Designing a minibinder against a Planctomycetota HAD family hydrolase

The target is a HAD family hydrolase from a Planctomycetota bacterium, possibly one domain of the full protein.

Target sequence: MAGGKPAFVALDWNGTVVPFFGLEPYLGALEIVADWRSQDLLVFVVSRAGQKTIERDVERTGLLNDGVFGCADKGPILQDLCARYGDGILLGDHPTDLRAACTAGIPFLQAGLEGQPRLSEADGYYREWGEVQLLVEALWGSTP

Starting binder sequence: SNFYKILRSGTLLVVDPASDALADLTPEQLADMFDSFREVSEEEAEELIREHAEKFPGSVRVIN

Modelled complex:
Amino acid sequence: MAGGKPAFVALDWNGTVVPFFGLEPYLGALEIVADWRSQDLLVFVVSRAGQKTIERDVERTGLLNDGVFGCADKGPILQDLCARYGDGILLGDHPTDLRAACTAGIPFLQAGLEGQPRLSEADGYYREWGEVQLLVEALWGSTP
Amino acid sequence: SNFYKILRSGTLLVVDPASDALADLTPEQLADMFDSFREVSEEEAEELIREHAEKFPGSVRVIN
């Protein structure tokens, strides 16, 4: 990504925004996402869950977003978002997320919110939502 | 069978894969979803729930 603000952030769900369907969001997730959207950053949820399942759970939490996608293969969805909106960033906790980001040619910031082992190819790793803004800013080239 | 894990918060999460919340998932999606969980019998899950709730009141979440 060329040192500029991305057009969007794509979010995985289980292990990233909530620990699992039906549970409360991780501390800070809802607020930080709302703040991103207030700054004209688009936010999409991209999950390997079925569409109805992910739609229900996103609605339950009240997470502000610009679209919700339940898909078996996230790569094509991310490529389509990049084609429509420009460069993005993927946040997720699982190796399949890393693969999807690589397919789309976008950075992957790995959520280690449940102590997931860090993937060496991830562009960043965070253990709580409070850390994520600095990582995103570093990708924008706005942090030294 | 049920699936469980202890979340970083200390919460015991117990999930029945037959739950309506998971109804539209394929077997492959379920397997991927539970790759970080432990599988237990229903009886064993009930005992885990009892033991955890006794030690840490309010720290059990059951998805069924």

All structures and binding changes described here are predictions from a computational model, not experimental observations.

In the first round, binder Arg8 goes to Glu and Asp24 to Asn, and predicted affinity falls relative to the starting design. Both residues sit in loops. Arg8 makes hydrogen bonds to the backbone of target Gly112 and Arg127; Glu8 loses these and keeps only its hold on target Glu114, now acid beside acid. Asp24 rests against target Gly50 and hydrogen-bonds with Lys52 and Thr53, whereas Asn24 finds no consistent partner. Either loss could matter, and the starting design remains the reference.

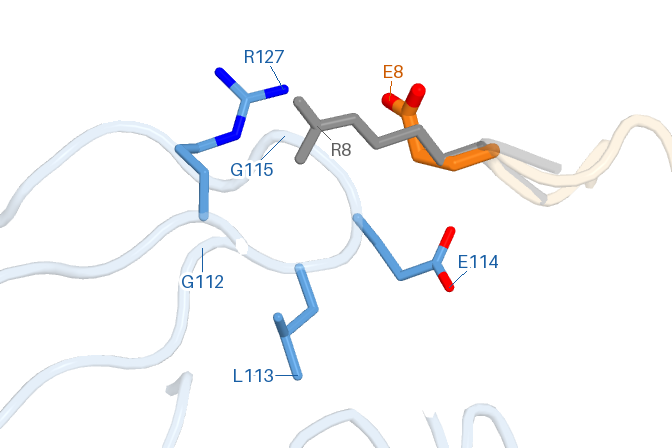
Arg8 to Glu near target Gly112, Glu114 and Arg127, with the old side chain in gray, the new one in orange and target residues in blue. The close-ups each come from a single predicted structure, whose polar contacts are dashed; the text counts only contacts that most of the models share.

The second round combines Leu13 to Val with Asp35 to Leu. The pair is predicted to destabilize the complex greatly and is dropped. On the binder's second strand, Leu13 spans target Phe20 and Leu23, but the shorter valine reaches only Leu23. In the helix, Asp35 gives up a hydrogen bond to target His94 for a leucine that merely grazes it. Binder Asp24 also slips away from target Gly50. With nonpolar and polar contacts lost together, the cost cannot be divided between the substitutions.

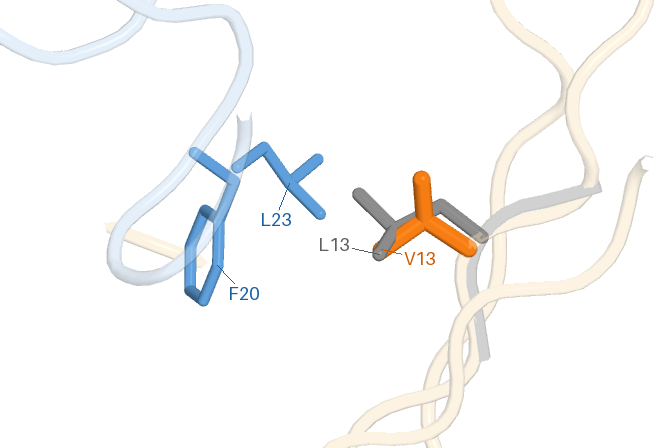
Leu13 to Val, shown with target Phe20 and Leu23.

With Asn2 to Arg and Ala21 to Val in round three, computed binding goes up. Position 2, on the first strand, has no lasting contact with the target in either form. Loop residue 21 keeps its backbone hydrogen bond to target Thr53, and as valine it also reaches the ring of target Phe21. That added nonpolar contact is a plausible explanation, although neither change is tested alone. Both are carried into the new reference.

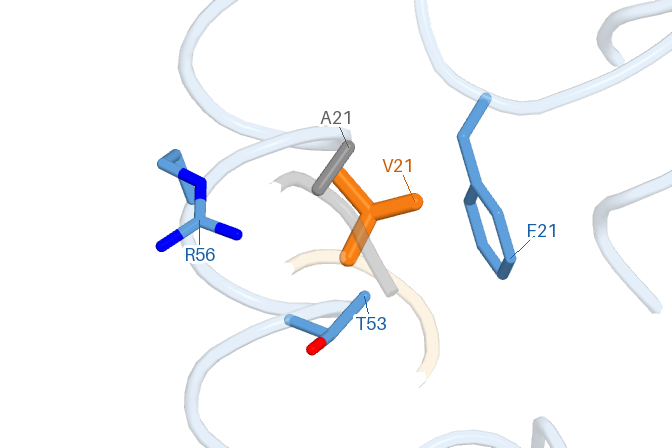
Ala21 to Val among target Phe21, Thr53 and Arg56.

Round four changes binder Leu25 to Met, and the design is predicted to bind better. This loop residue lies against target Ala49 before and after, so no new partner accounts for the gain. Methionine is unbranched and more flexible than leucine, and it may simply settle more comfortably over that small side chain. Met25 joins the reference.

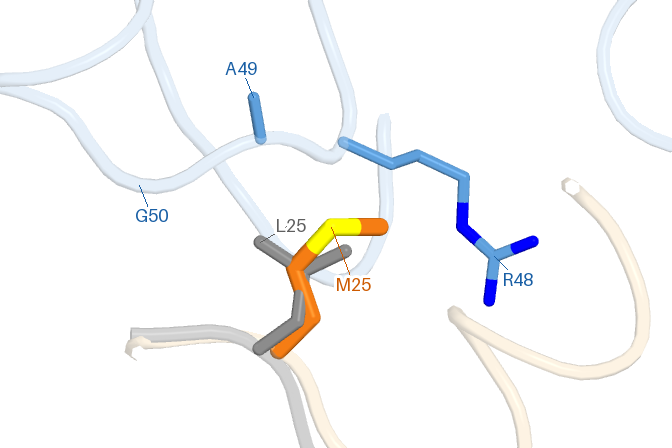
Leu25 to Met beside target Arg48, Ala49 and Gly50.

Arg61 to Leu, in round five, makes predicted affinity fall sharply. The position is on the binder's fourth strand, and both side chains lean against target Leu23. One might expect leucine to suit a leucine neighbour, and the contacts do not explain why it fares so poorly. Perhaps the site is partly exposed and prefers a side chain with a polar tip. The reference keeps Arg61.

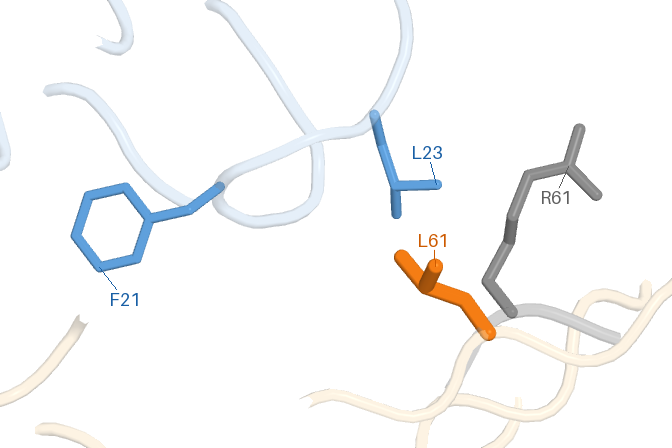
Arg61 to Leu, with target Phe21 and Leu23.

Round six pairs Leu7 to Lys with Arg8 to Tyr. By the model, this variant is far less likely to bind, and it is set aside. In the reference, Leu7 on the first strand nestles against target Pro19 and Glu114, while Arg8 hydrogen-bonds with Glu114 and the backbone of Arg127. The variant cannot be placed on the target with confidence, so its contacts are unknown. A charge in place of the snug leucine, or a rigid ring in place of the flexible arginine, could each disrupt this part of the interface.

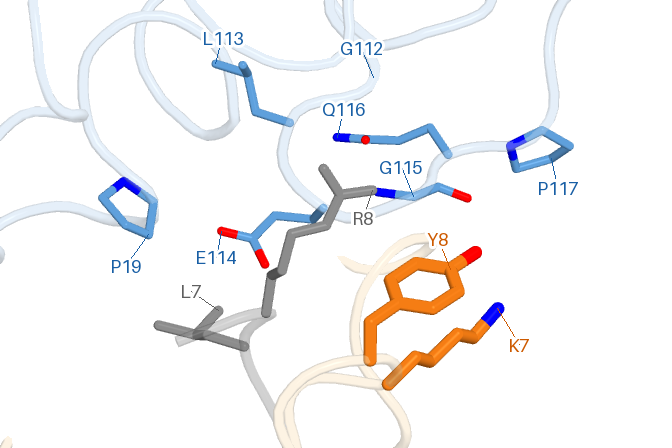
Leu7 to Lys and Arg8 to Tyr, with the variant laid onto the earlier design's pose near target Pro19 and the stretch from Gly112 to Pro117.

In round seven, Met33 to Leu leaves computed binding about where it was. From the binder's helix, methionine touches target Phe20 and Phe21. Leucine keeps Phe20 and exchanges Phe21 for Asn14. Either nonpolar side chain seems adequate to cover Phe20, and with nothing gained, Met33 stays.

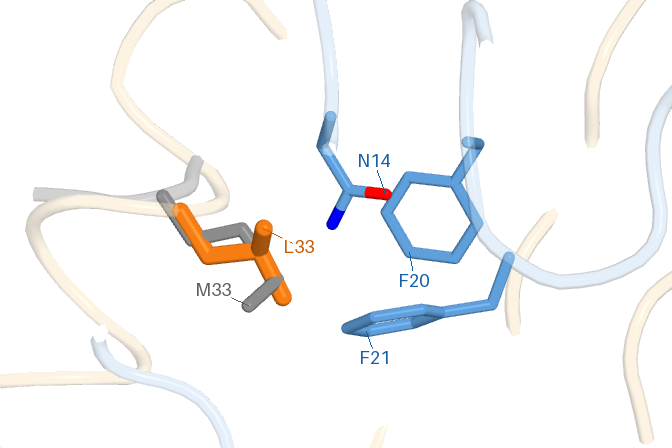
Met33 to Leu near target Asn14, Phe20 and Phe21.

Round eight tries Arg61 to Glu, and predicted affinity is essentially unchanged. Glutamate lies against target Leu23 as arginine does, so reversing the charge costs little here, although leucine costs a great deal. What arginine and glutamate share is a flexible carbon stem ending in a charged group. My reading is that the stem serves Leu23 while the tip stays in water, whatever its sign. Arg61 is retained.

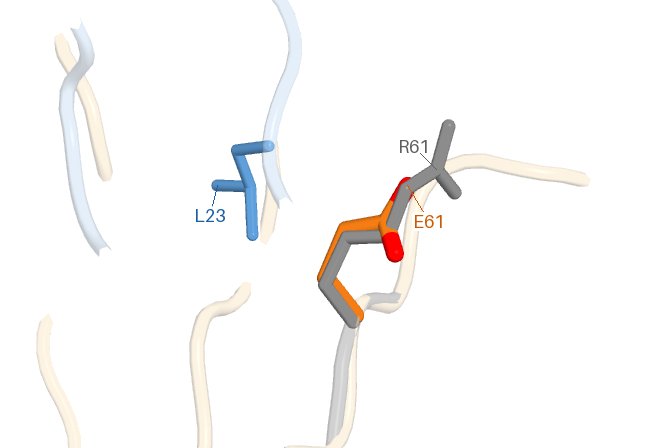
Arg61 to Glu alongside target Leu23.

Asp24 to Tyr and Gln29 to Asp come together in round nine, and the variant is predicted to bind worse. By now binder residue 24 only skims target Gly50, and tyrosine does no more. Gln29, in the helix, hydrogen-bonds to the backbone of target Arg48 and touches both Arg48 and Ala72. Asp29 stays against Arg48 and forms a salt bridge with it, but loses the backbone bond and Ala72. Elsewhere, binder Arg8 comes close to the like-charged target Arg127. The new salt bridge does not rescue the pair, possibly because binder Asp32 already supplies Arg48 with a counter-charge. Neither substitution is kept.

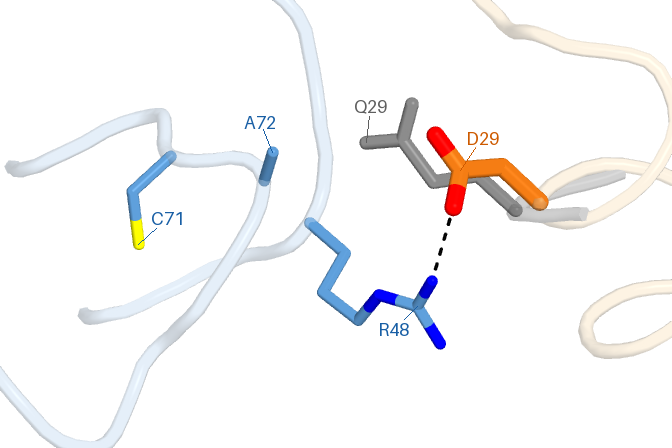
Gln29 to Asp with target Arg48, Cys71 and Ala72.

Round ten takes Val21 to Ile, with no appreciable change in predicted binding. Isoleucine preserves both the contact with target Phe21 and the backbone hydrogen bond to target Thr53. Its extra carbon finds no further partner, which suggests valine is already large enough. The reference keeps Val21.

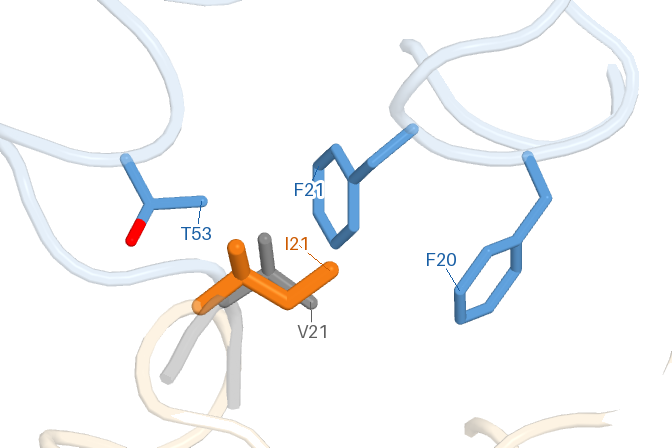
Val21 to Ile near target Phe20, Phe21 and Thr53.

In round eleven, Arg8 to Lys is predicted neither to stabilize nor to destabilize the complex. Lysine loses the hydrogen bond to the backbone of target Arg127, but it still lies along target Glu114 and bonds to it through its own main chain. The Arg127 bond therefore looks dispensable, at least when a long, basic side chain remains. Arg8 stays in place.

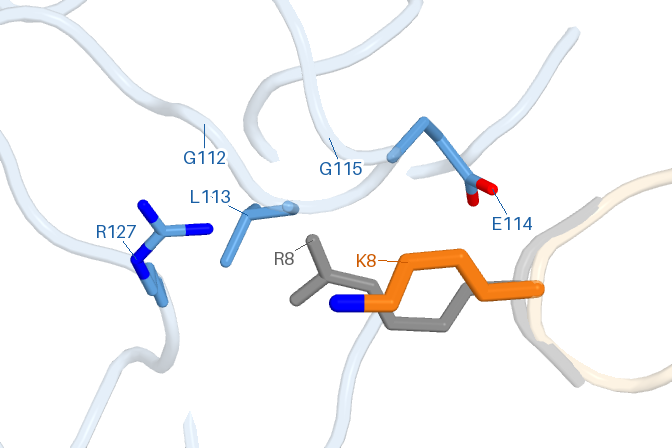
Arg8 to Lys beside target Gly112 through Gly115 and Arg127.

Val15 to Ala is the substitution in round twelve, and computed binding goes down. This second-strand residue touches target Phe20 in both forms, and binder Phe34 now meets that ring as well. Alanine offers much less nonpolar surface, however, and is a poorer strand former than valine. Either could explain the loss, which the Phe34 contact does not make good. The reference holds on to Val15.

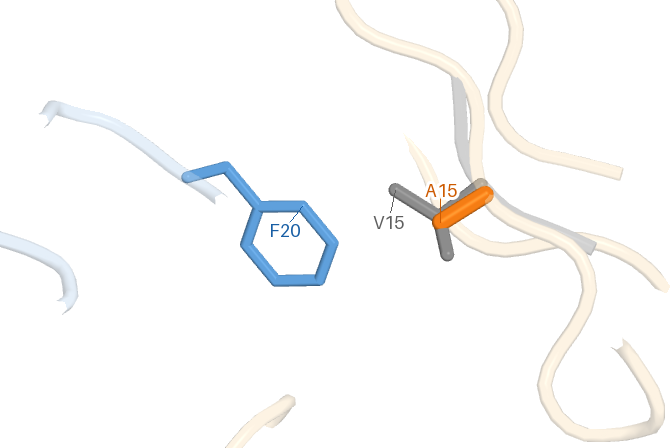
Val15 to Ala against target Phe20.

For round thirteen, Asp35 goes to Val, and the model finds the design less likely to bind. The aspartate's hydrogen bond to target His94 disappears, since a valine side chain has no polar group and only brushes the histidine. Valine also sits less readily in a helix. Leucine loses the same bond in round two, but here the position is tested alone, which strengthens the case that His94 needs a polar partner. Asp35 is kept.

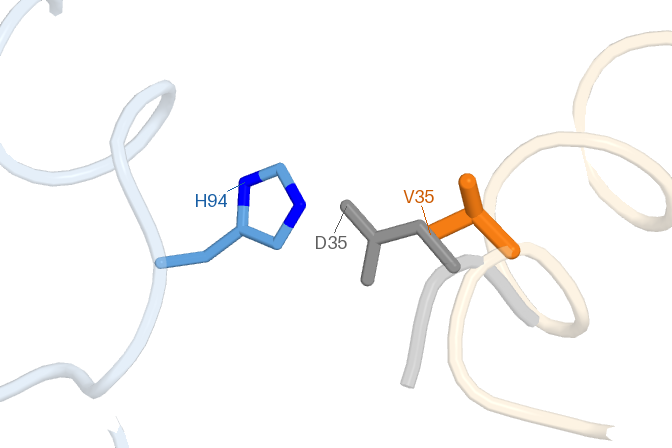
Asp35 to Val next to target His94.

Round fourteen changes Leu22 to Gln, which is predicted to destabilize the complex. Leucine extends from its binder loop onto target Phe21, whereas glutamine makes no dependable contact with the target. The amide probably prefers water to the face of that ring. Binder Phe34 again picks up target Phe20 without offsetting the loss, and Leu22 remains in the reference.

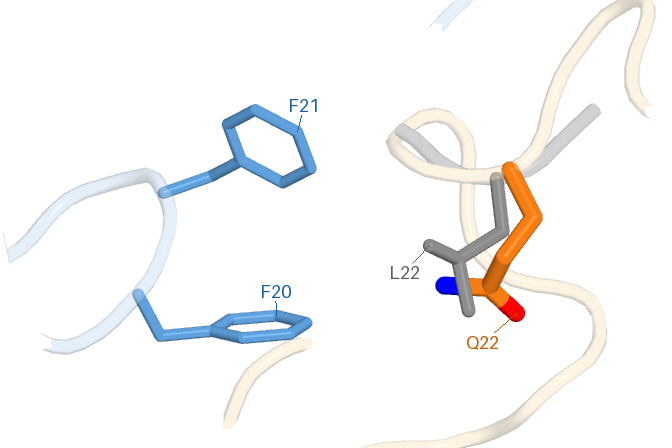
Leu22 to Gln, shown with target Phe20 and Phe21.

Round fifteen combines Asp20 to Asn with Met25 to Leu, and predicted affinity falls. Binder residue 20 is a marginal loop position, trading a faint contact with target Thr53 for an equally faint one with Arg56. Leu25 still meets target Ala49. Around them, binder Asp24 recovers its hydrogen bonds to target Lys52 and Thr53, while binder Gln29 leaves target Ala72 and binder Ile63 leaves target Phe20. Undoing the gain of round four could be enough to explain the result, though Asn20 may contribute. The reference is unchanged.

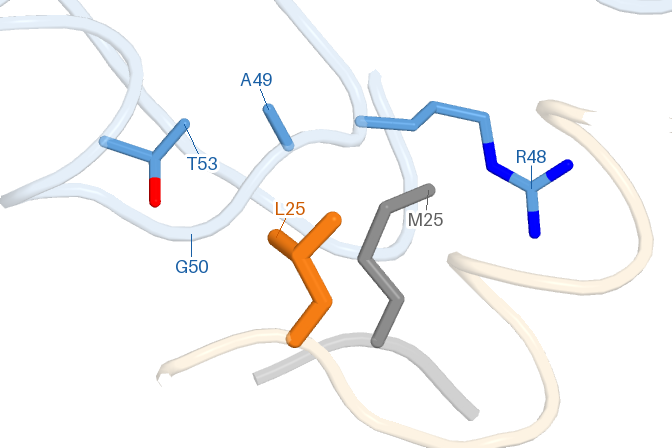
Met25 to Leu near target Arg48, Ala49, Gly50 and Thr53.

With Val15 to Ile in round sixteen, computed binding holds level. Isoleucine meets target Phe20 just as valine does. Set beside the alanine result, this suggests the position needs a branched, nonpolar side chain of at least valine's size, with no reward for one more carbon. Val15 stays.

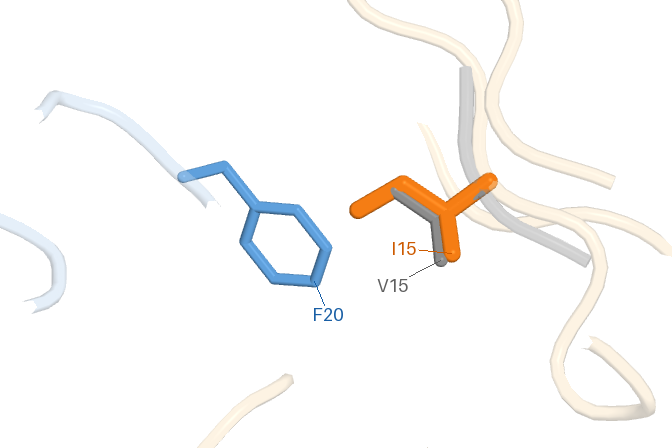
Val15 to Ile against target Phe20.

Round seventeen puts Met25 to Leu together with Asp32 to Ala, and the design is predicted to bind much worse. In the binder's helix, Asp32 forms a salt bridge with target Arg48, rests against target His94 and bonds to that histidine through its backbone. Alanine keeps only the backbone bond. Leu25, meanwhile, has just a light touch on target Arg48, Ala49 and Gly50. The drop is larger than in round fifteen, which also has Leu25, so the lost salt bridge is a likely contributor, although Ala32 is never tested alone. Both substitutions are discarded.

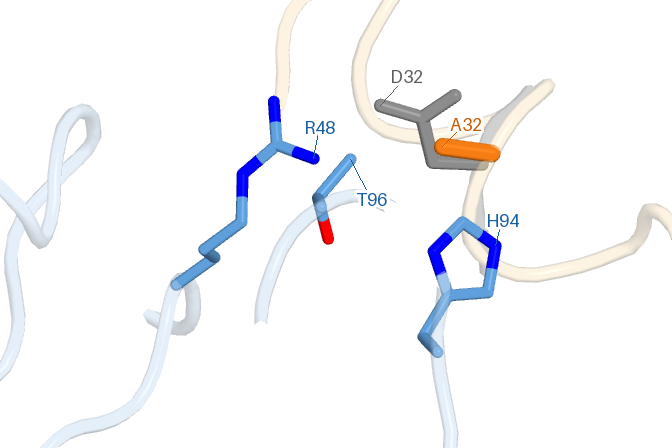
Asp32 to Ala among target Arg48, His94 and Thr96.

In round eighteen, Gln29 goes to Ala and predicted affinity rises. Alanine gives up the hydrogen bond to the backbone of target Arg48 and the contact with target Ala72, but stays against Arg48 itself. Binder Met25 now reaches Arg48 too. The smaller side chain may make room for the methionine, and alanine is also an excellent helix former, so the glutamine's hydrogen bond may have been worth less than the space it occupied. This design becomes the reference.

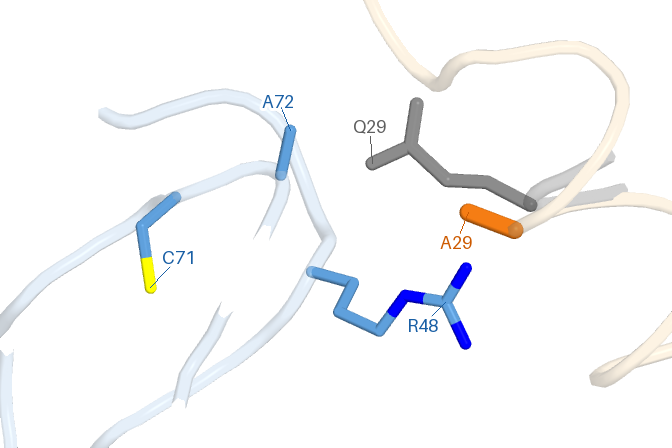
Gln29 to Ala with target Arg48, Cys71 and Ala72.

Round nineteen pairs Arg8 to Lys with Ala23 to Glu, and the model rates binding about the same. Lys8 keeps the main-chain hydrogen bond to target Glu114, lies against that residue, and avoids the close approach of like charges between binder Arg8 and target Arg127. Loop position 23 only skirts target Gly50 and Thr53 as either alanine or glutamate. Lysine alone is neutral in round eleven, so both changes are probably just tolerated, and neither is adopted.

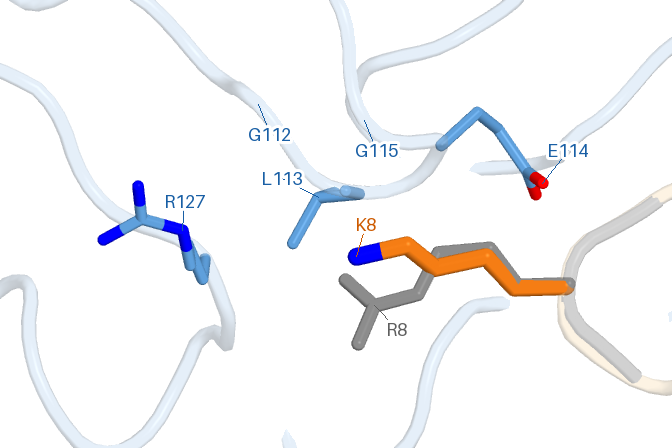
Arg8 to Lys near target Gly112, Glu114 and Arg127.

The best design overall is the reference from round eighteen, which carries Asn2 to Arg, Ala21 to Val, Leu25 to Met and Gln29 to Ala. It is predicted to bind far better than the starting design, and its interface is modelled with confidence.

Final binder sequence: SRFYKILRSGTLLVVDPASDVLADMTPEALADMFDSFREVSEEEAEELIREHAEKFPGSVRVIN

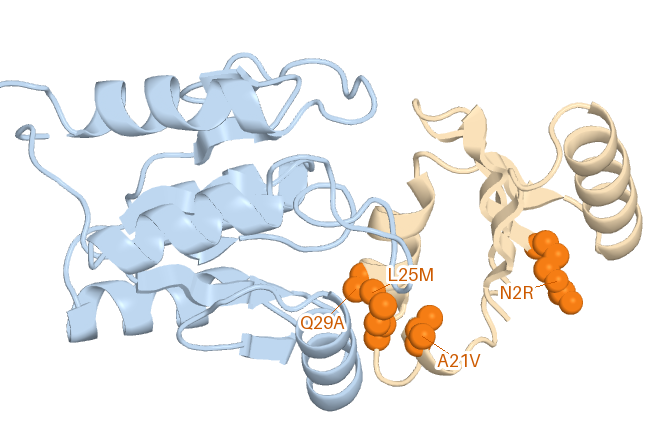
The whole final complex, with the target in pale blue, the binder in pale orange and the side chains that differ from the start as orange spheres.

What the predictions favor against this target is, first, nonpolar cover for its loop from Pro19 to Leu23. Binder Leu13, Val15, Met33, Phe37 and Ile63 gather around target Phe20, binder Val21 and Leu22 meet target Phe21, and binder Leu7 meets target Pro19. Similar nonpolar side chains serve equally well at binder positions 15, 21 and 33, but shrinking residue 15 or making residue 22 polar lowers predicted affinity. Leucine is also the safer choice at 7 and 13, though those positions change only in pairs.

Around target Arg48 and His94, the model prefers a flexible methionine at binder position 25, a small alanine at 29, and aspartates at 32 and 35. The evidence for Asp35 is direct, while that for Asp32 comes from a paired change. Binder position 8 takes either arginine or lysine beside target Glu114, and position 61 takes arginine or glutamate, but not leucine, beside target Leu23. The predictions argue against replacing those aspartates with nonpolar residues, and against assuming that an extra salt bridge or hydrogen bond near target Arg48 is worth more than a close fit.